# Side-chain swaps in a minibinder against phospholipase A2

The target is phospholipase A2: MESVRLLLLLLFTTVSGKSHVHRRGLTELATTITCATKSSALVYLKYGCYCGLGGSGQPQDQVDWCCQKHDCCYKAASDAGCIPKLQTYSWNCVNNTVECASSQSKCAAIACKCDQELSHCLASAKYNKKHFLSLASDCGDQSPKCE

The starting minibinder is: NKVFEKYKKMLLKVLDKLEEAIADGDEEKYEEYEKEFLELLKKMRKEVDDPKQRKEIKKLIDAIEN

Modelled complex:
Amino acid sequence: MESVRLLLLLLFTTVSGKSHVHRRGLTELATTITCATKSSALVYLKYGCYCGLGGSGQPQDQVDWCCQKHDCCYKAASDAGCIPKLQTYSWNCVNNTVECASSQSKCAAIACKCDQELSHCLASAKYNKKHFLSLASDCGDQSPKCE
Amino acid sequence: NKVFEKYKKMLLKVLDKLEEAIADGDEEKYEEYEKEFLELLKKMRKEVDDPKQRKEIKKLIDAIEN
Repeated sequence: MESVRLLLLLLFTTVSGKSHVHRRGLTELATTITCATKSSALVYLKYGCYCGLGGSGQPQDQVDWCCQKHDCCYKAASDAGCIPKLQTYSWNCVNNTVECASSQSKCAAIACKCDQELSHCLASAKYNKKHFLSLASDCGDQSPKCE
Repeated sequence: NKVFEKYKKMLLKVLDKLEEAIADGDEEKYEEYEKEFLELLKKMRKEVDDPKQRKEIKKLIDAIEN
């Protein structure tokens, strides 16, 4: 599977601190997460109410709050006319810290900043396996607003 | 939900293997365990009866495969 192999190669290059150019935006999200957390991004593929493919409801823990804020960051980017999920950008992994390149387009800088903030938030949050593959029914009907 | 919880436990074990492969820098094992993770999702989708759960599992499979 070409996508699985591409993700694997990018994960190992980000761990080694190599520069990333010409990647799909979703791939960059996965590799920035691994840079900061030293974990496979697959642990966040579906976690809590907000981590993964969008979400709603009450965030279940600090990891889930990181993802809720990231969803808000992407929405703000979309309101500014960007497509952050598809936006590629330049960045470096330096000592497990995501560093966005200083000279790039407005939308690339915004997408990188969103993913940087998520990755650093996740690195400081405790991962709880009980929230892996949470059901929508566990999230409730009330969603905090973006702030 | 017994089938869902069975596969959730199996998927979590594969996630542990993926974490070990990253810690060891073992690209070949990481690729192997990613394939195992994907295959478990595909089996899970076939065995789960709840249509909403099957749809969510399909989204996860598509996210990995494109």

All structures and binding effects described here are computed, and none is measured.

## Facing the target's Ser40, Leu45 and Lys129

F37Y/L60N likely makes the binder far looser than the parent, meaning the best design so far, which stays in place until a variant beats it. In the parent, Phe37 on helix 2 packs against the target's Leu42 and Phe132, and Leu60 on helix 3 against its Leu45 and Lys46. The variant has no reliable modelled pose. Both swaps add polar groups to nonpolar contacts, which plausibly costs water interactions without replacing them.

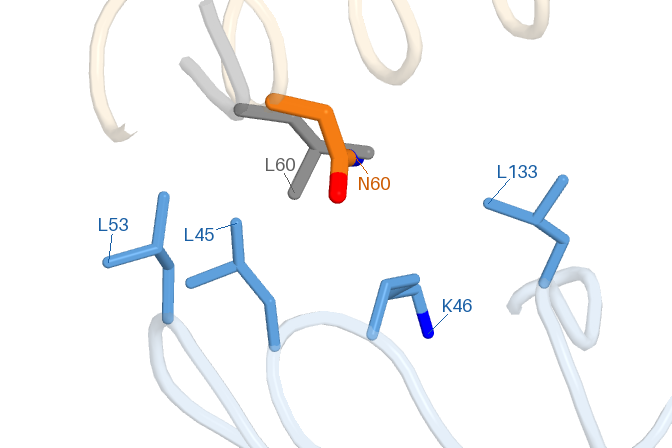
L60N is shown near the target's Leu45, Lys46, Leu53 and Leu133, with the old side chain gray, the new one orange and target residues blue. Dashes in these pictures mark polar contacts in a single prediction; some don't hold up in repeat predictions, and the text doesn't count them.

The E19Y/D26F variant is predicted to engage the target much less strongly than the parent. The binder's Glu19, on helix 1, hydrogen bonds to the target's Ser39 and the backbone of Ser40, while Asp26 sits in a loop without steady contact. The variant cannot be placed with confidence. A tyrosine ring may fit poorly against the serines, though the loop swap could also contribute.

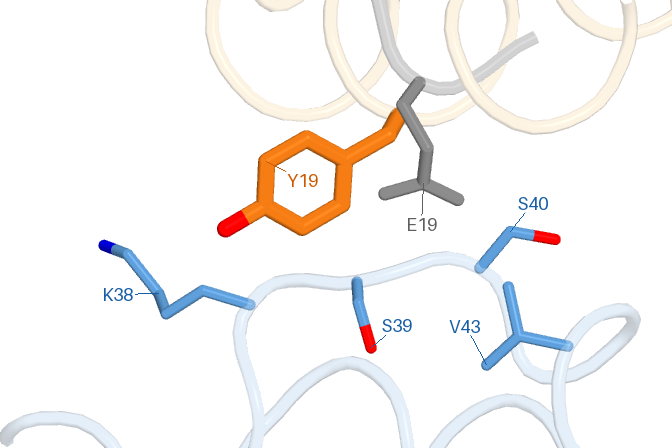
E19Y is shown beside the target's Lys38, Ser39, Ser40 and Val43.

Our model suggests that D16N/E34F greatly hinders recognition of the target. Neutral Asn16 gives up the salt bridge that the binder's Asp16 makes with the target's Lys129. Phe34 packs on target Leu8 and Leu42, where Glu34 only grazed Leu42, but the hydrogen bonds from binder Glu19 and Tyr30 to Ser40 disappear. The added packing seems a poor trade for these polar links.

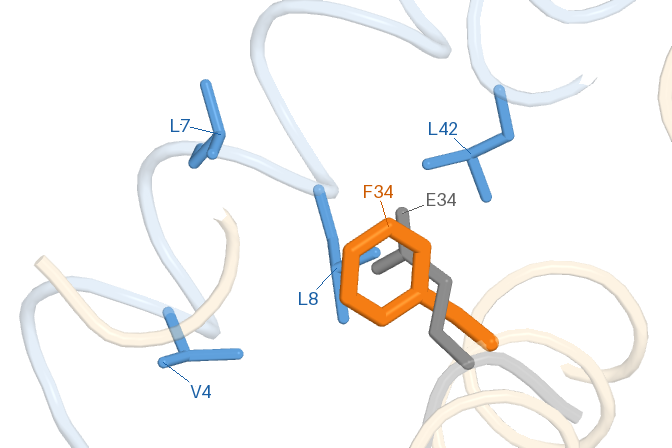
E34F is shown with the target's Val4, Leu7, Leu8 and Leu42.

In this binder, L15R/D16W/I64Y is expected to reduce binding sharply. The parent's Leu15 lies against the target's Leu42, Val43 and Phe132, and its Ile64 against Leu42 and Leu45. No dependable pose emerges. The swaps bring a charge to a nonpolar patch, remove the acid that pairs with target Lys129 and add bulk on helix 3, and any of these could be responsible.

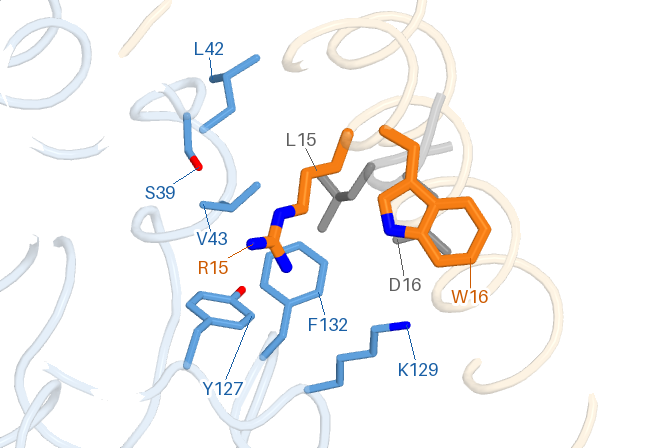
L15R and D16W are shown among target residues including Val43, Tyr127, Lys129 and Phe132.

L12A/L15F likely leaves the binder far looser than the parent. Both leucines are on helix 1 and touch the target's Phe132, with Leu12 also resting on its Lys129. The variant's position on the target is uncertain. Alanine may leave a gap while phenylalanine crowds its neighbours, so staying hydrophobic is apparently not enough.

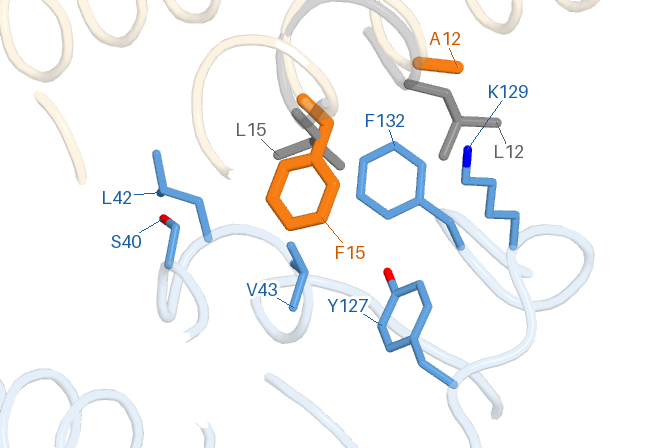
L15F and L12A, laid onto the parent's pose, are shown near the target's Leu42, Val43, Lys129 and Phe132.

## Around the target's Leu42

The L15M/E27D/L60A variant is predicted to engage the target less strongly than the parent. The binder's Met15 keeps contact with target Val43 and Phe132 but loses Leu42, and Asp27 lacks the contact Glu27 had with target Phe12. Ala60 hardly reaches the Leu45 and Lys46 that Leu60 covered. The binder shifts and picks up contacts elsewhere, which seem not to repay the lost packing.

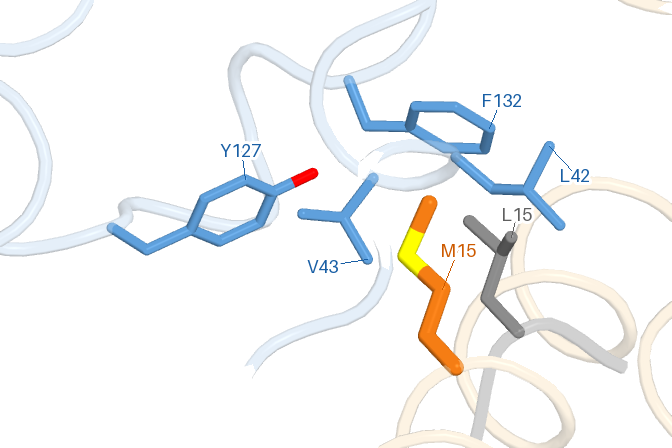
L15M is shown with the target's Leu42, Val43, Tyr127 and Phe132.

Our model suggests that F37M/A63T severely hinders recognition. The binder's Met37 still meets target Leu42, but no longer Phe132. On helix 3, Thr63 packs on target Leu45, which Ala63 only brushed, and the pose moves. A flexible methionine may be a poor substitute for a ring spanning Leu42 and Phe132, although threonine's weak preference for helices could matter too.

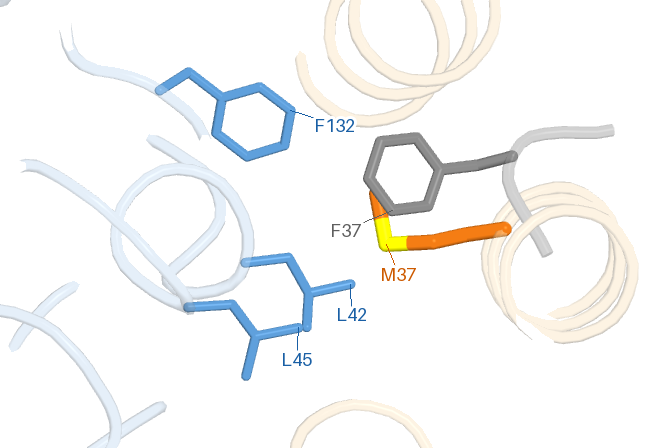
F37M is shown with the target's Leu42, Leu45 and Phe132.

In this binder, L15M/E34D is expected to cut binding substantially, and it yields no trustworthy pose. Both original side chains lie near the target's Leu42, the binder's Glu34 only marginally. Methionine at 15 has appeared in a milder loss, so the accompanying swaps seem to matter. Aspartate may destabilize helix 2, but the contacts cannot settle this.

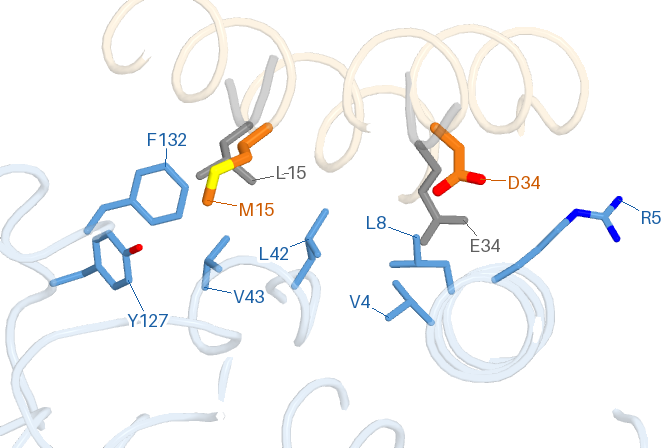
L15M and E34D are shown near target residues including Leu8, Leu42, Val43 and Phe132.

E31D/K42M likely makes the binder neither tighter nor looser than the parent. Neither of these helix 2 positions holds a steady target contact before or after the swaps, which would explain the indifference. The parent is retained.

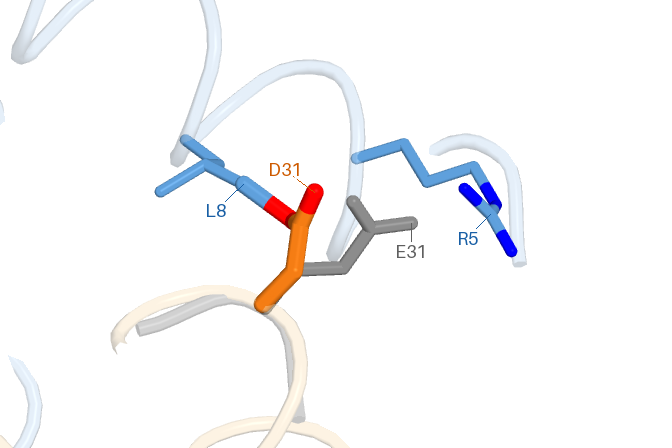
E31D is shown near the target's Arg5 and Leu8.

The L18F/E34A/K59E variant is predicted to engage the target far less strongly than the parent. The binder's Phe18 packs on target Leu42, which Leu18 only skimmed. Ala34 makes almost no contact, and Glu59 barely keeps the hold Lys59 had on target Leu53. The pose shifts, breaking the hydrogen bonds from binder Glu19 to Ser39 and from Tyr30 to Ser40. Perhaps the new ring wedges the binder away from these serines.

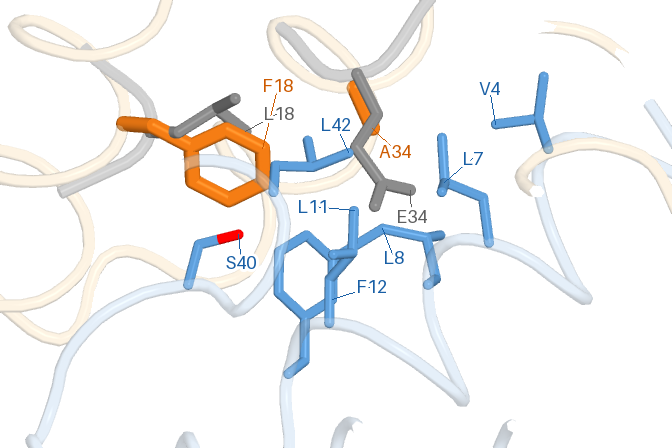
L18F and E34A are shown near target residues including Leu7, Leu8, Ser40 and Leu42.

Our model suggests that L11F/I64Y strongly impairs recognition. The binder's Phe11 adds target Leu133 to the Phe132 contact of Leu11, while Tyr64 keeps Leu42 but trades Leu45 for Arg23. As the binder moves, its Phe4 comes off Leu133 and its Lys8 stops packing on Phe132 and Leu133. The larger rings appear to gain local contact at the expense of the fit along helix 1.

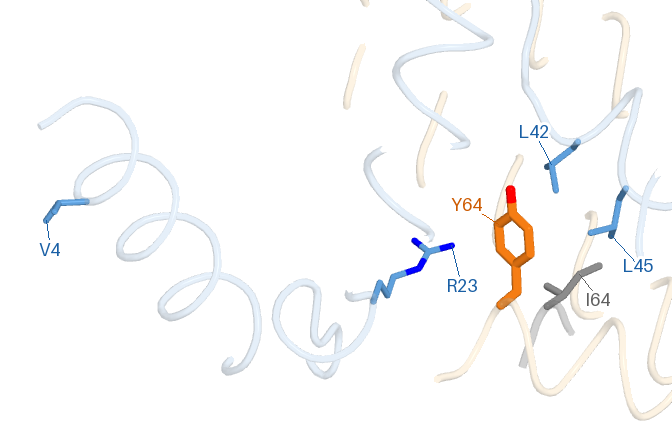
I64Y is shown with the target's Val4, Arg23, Leu42 and Leu45.

## Around the target's Tyr127 and Phe132

In this binder, L15Q/A63L is expected to boost binding, and the variant becomes the parent. The binder's Gln15 gives up packing on target Leu42 and Phe132, but keeps Val43 and hydrogen bonds to Tyr127. Leu63 reaches target Leu45 and Leu53, where alanine made little contact, and binder Leu18 settles onto Ser40 and Leu42.

Glutamine's neutral amide may suit the border between a nonpolar patch and a tyrosine hydroxyl in a way that arginine, phenylalanine and methionine do not. Leucine plausibly fills spare room beside helix 3. Since the swaps arrive together, neither can claim the gain alone.

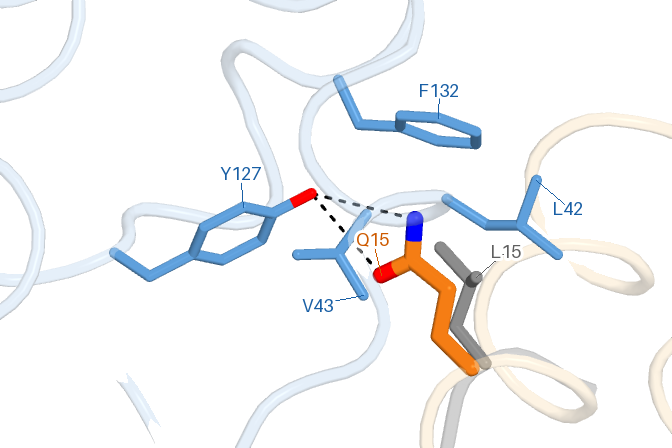
L15Q is shown with the target's Leu42, Val43, Tyr127 and Phe132.

E27K/F37R likely gives a much looser binder than the new parent, and no convincing pose is found. The binder's Glu27 has no steady contact in this parent, whereas Phe37 still spans target Leu42 and Phe132. Placing a charge there is the likelier problem. Tyrosine, methionine and arginine at 37 have each appeared in a large loss, though always with another swap.

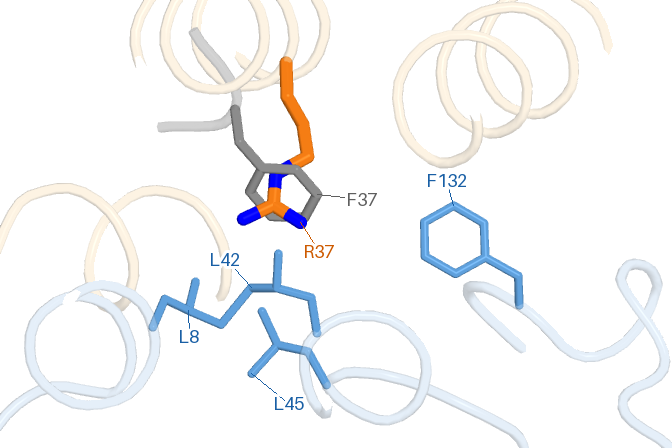
F37R is shown with the target's Leu8, Leu42, Leu45 and Phe132.

The K8Y/L12N variant is predicted to engage the target far more weakly than the parent. On helix 1, Lys8 hydrogen bonds to the target backbone at Lys130 and Phe132, and Leu12 packs on Lys129 and Phe132. The variant has no well-defined pose. Tyrosine probably cannot mimic lysine's flexible reach to the backbone, and asparagine offers less nonpolar surface than leucine.

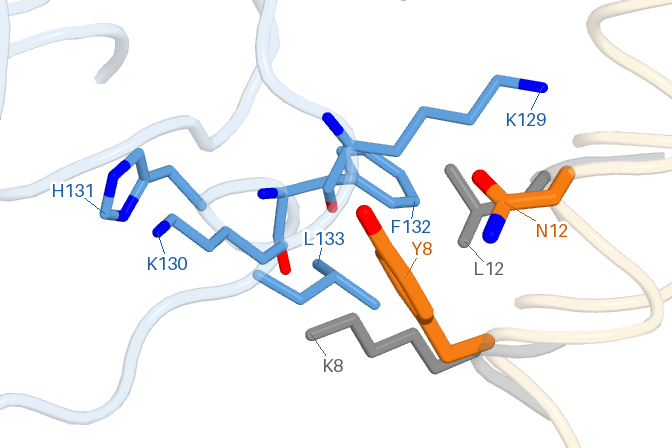
K8Y and L12N, laid onto the parent's pose, are shown beside the target's Lys129 to Leu133.

Our model suggests that K8W/E65W/N66Y greatly hinders recognition. The binder's Trp8 packs on target Val43, Tyr127, Lys129 and Phe132, but lacks lysine's backbone hydrogen bonds. At the binder's previously free end, Trp65 meets target Met1 and Tyr66 grazes it. The pose changes and new polar links form, yet binder Leu12 and Phe4 lose packing. Tryptophan seems to take over the space Leu12 used.

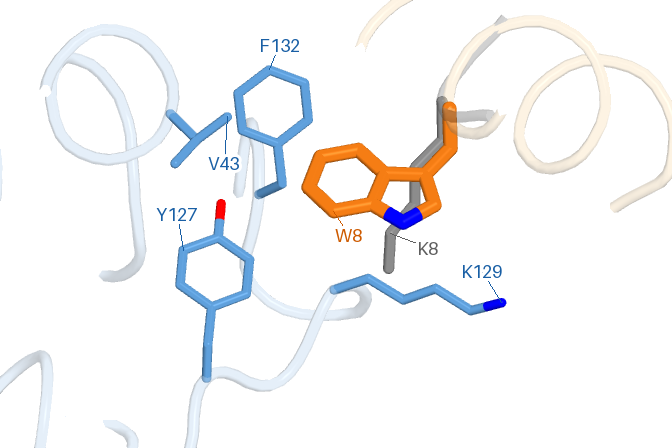
K8W is shown with the target's Val43, Tyr127, Lys129 and Phe132, with the old binder laid onto the new pose.

## The target's serine pair and its Lys129 to Ser137 stretch

In this binder, Y30N/L41N is expected to reduce binding. Tyr30 on helix 2 both packs on and hydrogen bonds to the target's Ser40, and Asn30 does neither, presumably because it is too short. Asn41 loses the faint contact of Leu41 with target Leu45. Binder Glu19 also lets go of the Ser40 backbone, hinting that the contacts around this serine support one another.

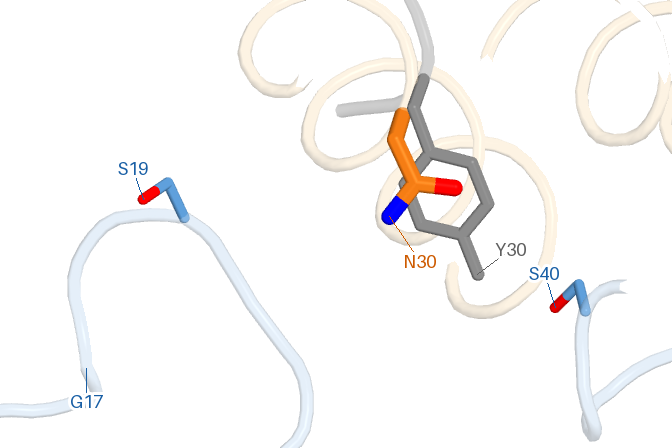
Y30N is shown with the target's Gly17, Ser19 and Ser40.

E19N/I22V/K59E likely makes the binder tighter than the parent, and all three swaps are carried forward. The binder's Asn19 keeps the packing on target Ser39 and the hydrogen bond to the Ser40 backbone, but drops the hydrogen bond to Ser39. Val22 touches only Ser40, and binder Leu18 leaves that serine. Glu59 packs on target Leu53 as lysine did.

These contacts do not explain the gain. Smaller side chains may sit more easily by the serines, and an acid may suit the nearby target Lys46. K59E also appeared in a large loss, so it is no guarantee of improvement.

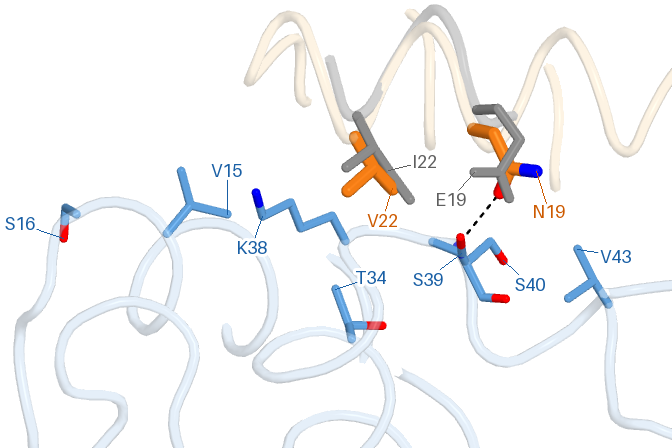
I22V and E19N are shown near target residues including Lys38, Ser39, Ser40 and Val43.

The K52E/E56V variant is predicted to engage the target more strongly than the parent, and replaces it. On helix 3, Lys52 had no steady contact. Glu52 packs on target Leu135 and Ser137, and hydrogen bonds to the Ser137 side chain and the backbone of Ala136 and Ser137. Val56 packs on target Lys46, Leu133 and Leu135, where Glu56 had only glancing contact with Lys46 and Leu53.

Binder Met44 and Gln53 join in on Leu133 and Leu135 respectively, while Phe4 and Lys8 give up some packing there. A carboxylate suits backbone NH groups and a serine hydroxyl, and valine suits leucines, so both swaps may help extend the interface.

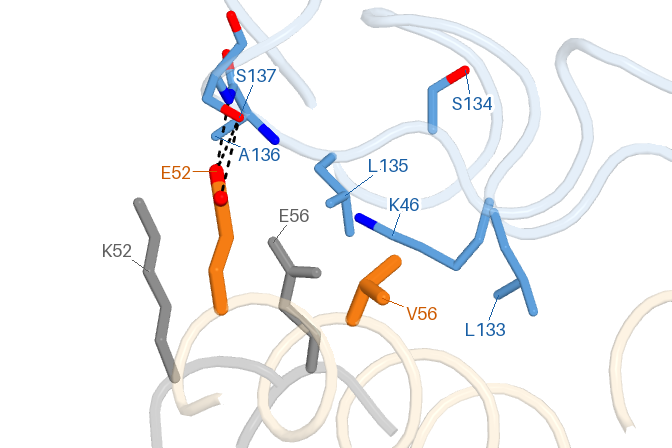
E56V and K52E are shown with the target's Lys46 and Leu133 to Ser137.

Our model suggests that L12E/Q53V hinders recognition, so the parent stands. The binder's Glu12 still packs on target Lys129 and Phe132, without forming a salt bridge, and Val53 touches Leu135 as glutamine did. However, the pose shifts. Binder Lys8 exchanges its backbone hydrogen bonds at Lys130 and Phe132 for a bond at Lys129, and Met44 leaves Leu133. A charge beside the Phe132 ring may be what unsettles the fit.

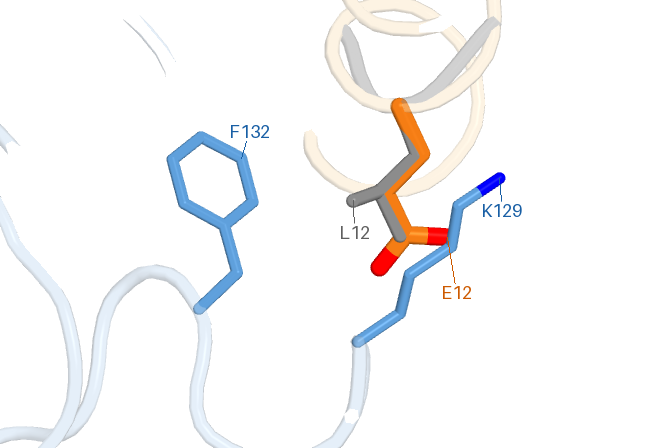
L12E is shown with the target's Lys129 and Phe132.

## The whole interface

The best design carries L15Q/E19N/I22V/K52E/E56V/K59E/A63L. It has a confidently modelled interface and is predicted to bind far better than the starting design.

Its sequence is: NKVFEKYKKMLLKVQDKLNEAVADGDEEKYEEYEKEFLELLKKMRKEVDDPEQRKVIKELIDLIEN

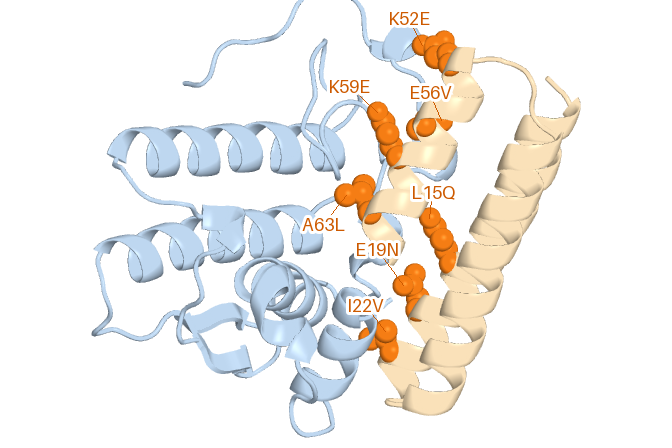
The final complex is shown with the target pale blue, the binder pale orange and the side chains that differ from the start as orange spheres.

The predictions favor a nonpolar center of well-matched size. The binder's Phe37 spans the target's Leu42 and Phe132, with Leu11 and Leu12 also on Phe132. On helix 3, Val56, Leu60, Leu63 and Ile64 cover the surface formed by target Leu42, Leu45, Lys46, Leu133 and Leu135.

Around this center, they favor polar side chains that reach a specific partner: binder Lys8 to the target backbone at Lys130 and Phe132, Gln15 to Tyr127, Asn19 and Tyr30 to Ser40, and Glu52 to Ala136 and Ser137. In the final model, the binder's acids Asp16, Glu31 and Glu59 pair with target Lys129, Arg5 and Lys46, respectively.

They disfavor new aromatic rings at the interface, replacing binder Phe37, putting small or polar residues at 12 or 60, and losing the hydrogen bonds to target Ser40. Because every variant combines swaps, these preferences are inferences. Across them, added contacts tend to pay off when the binder keeps its existing pose.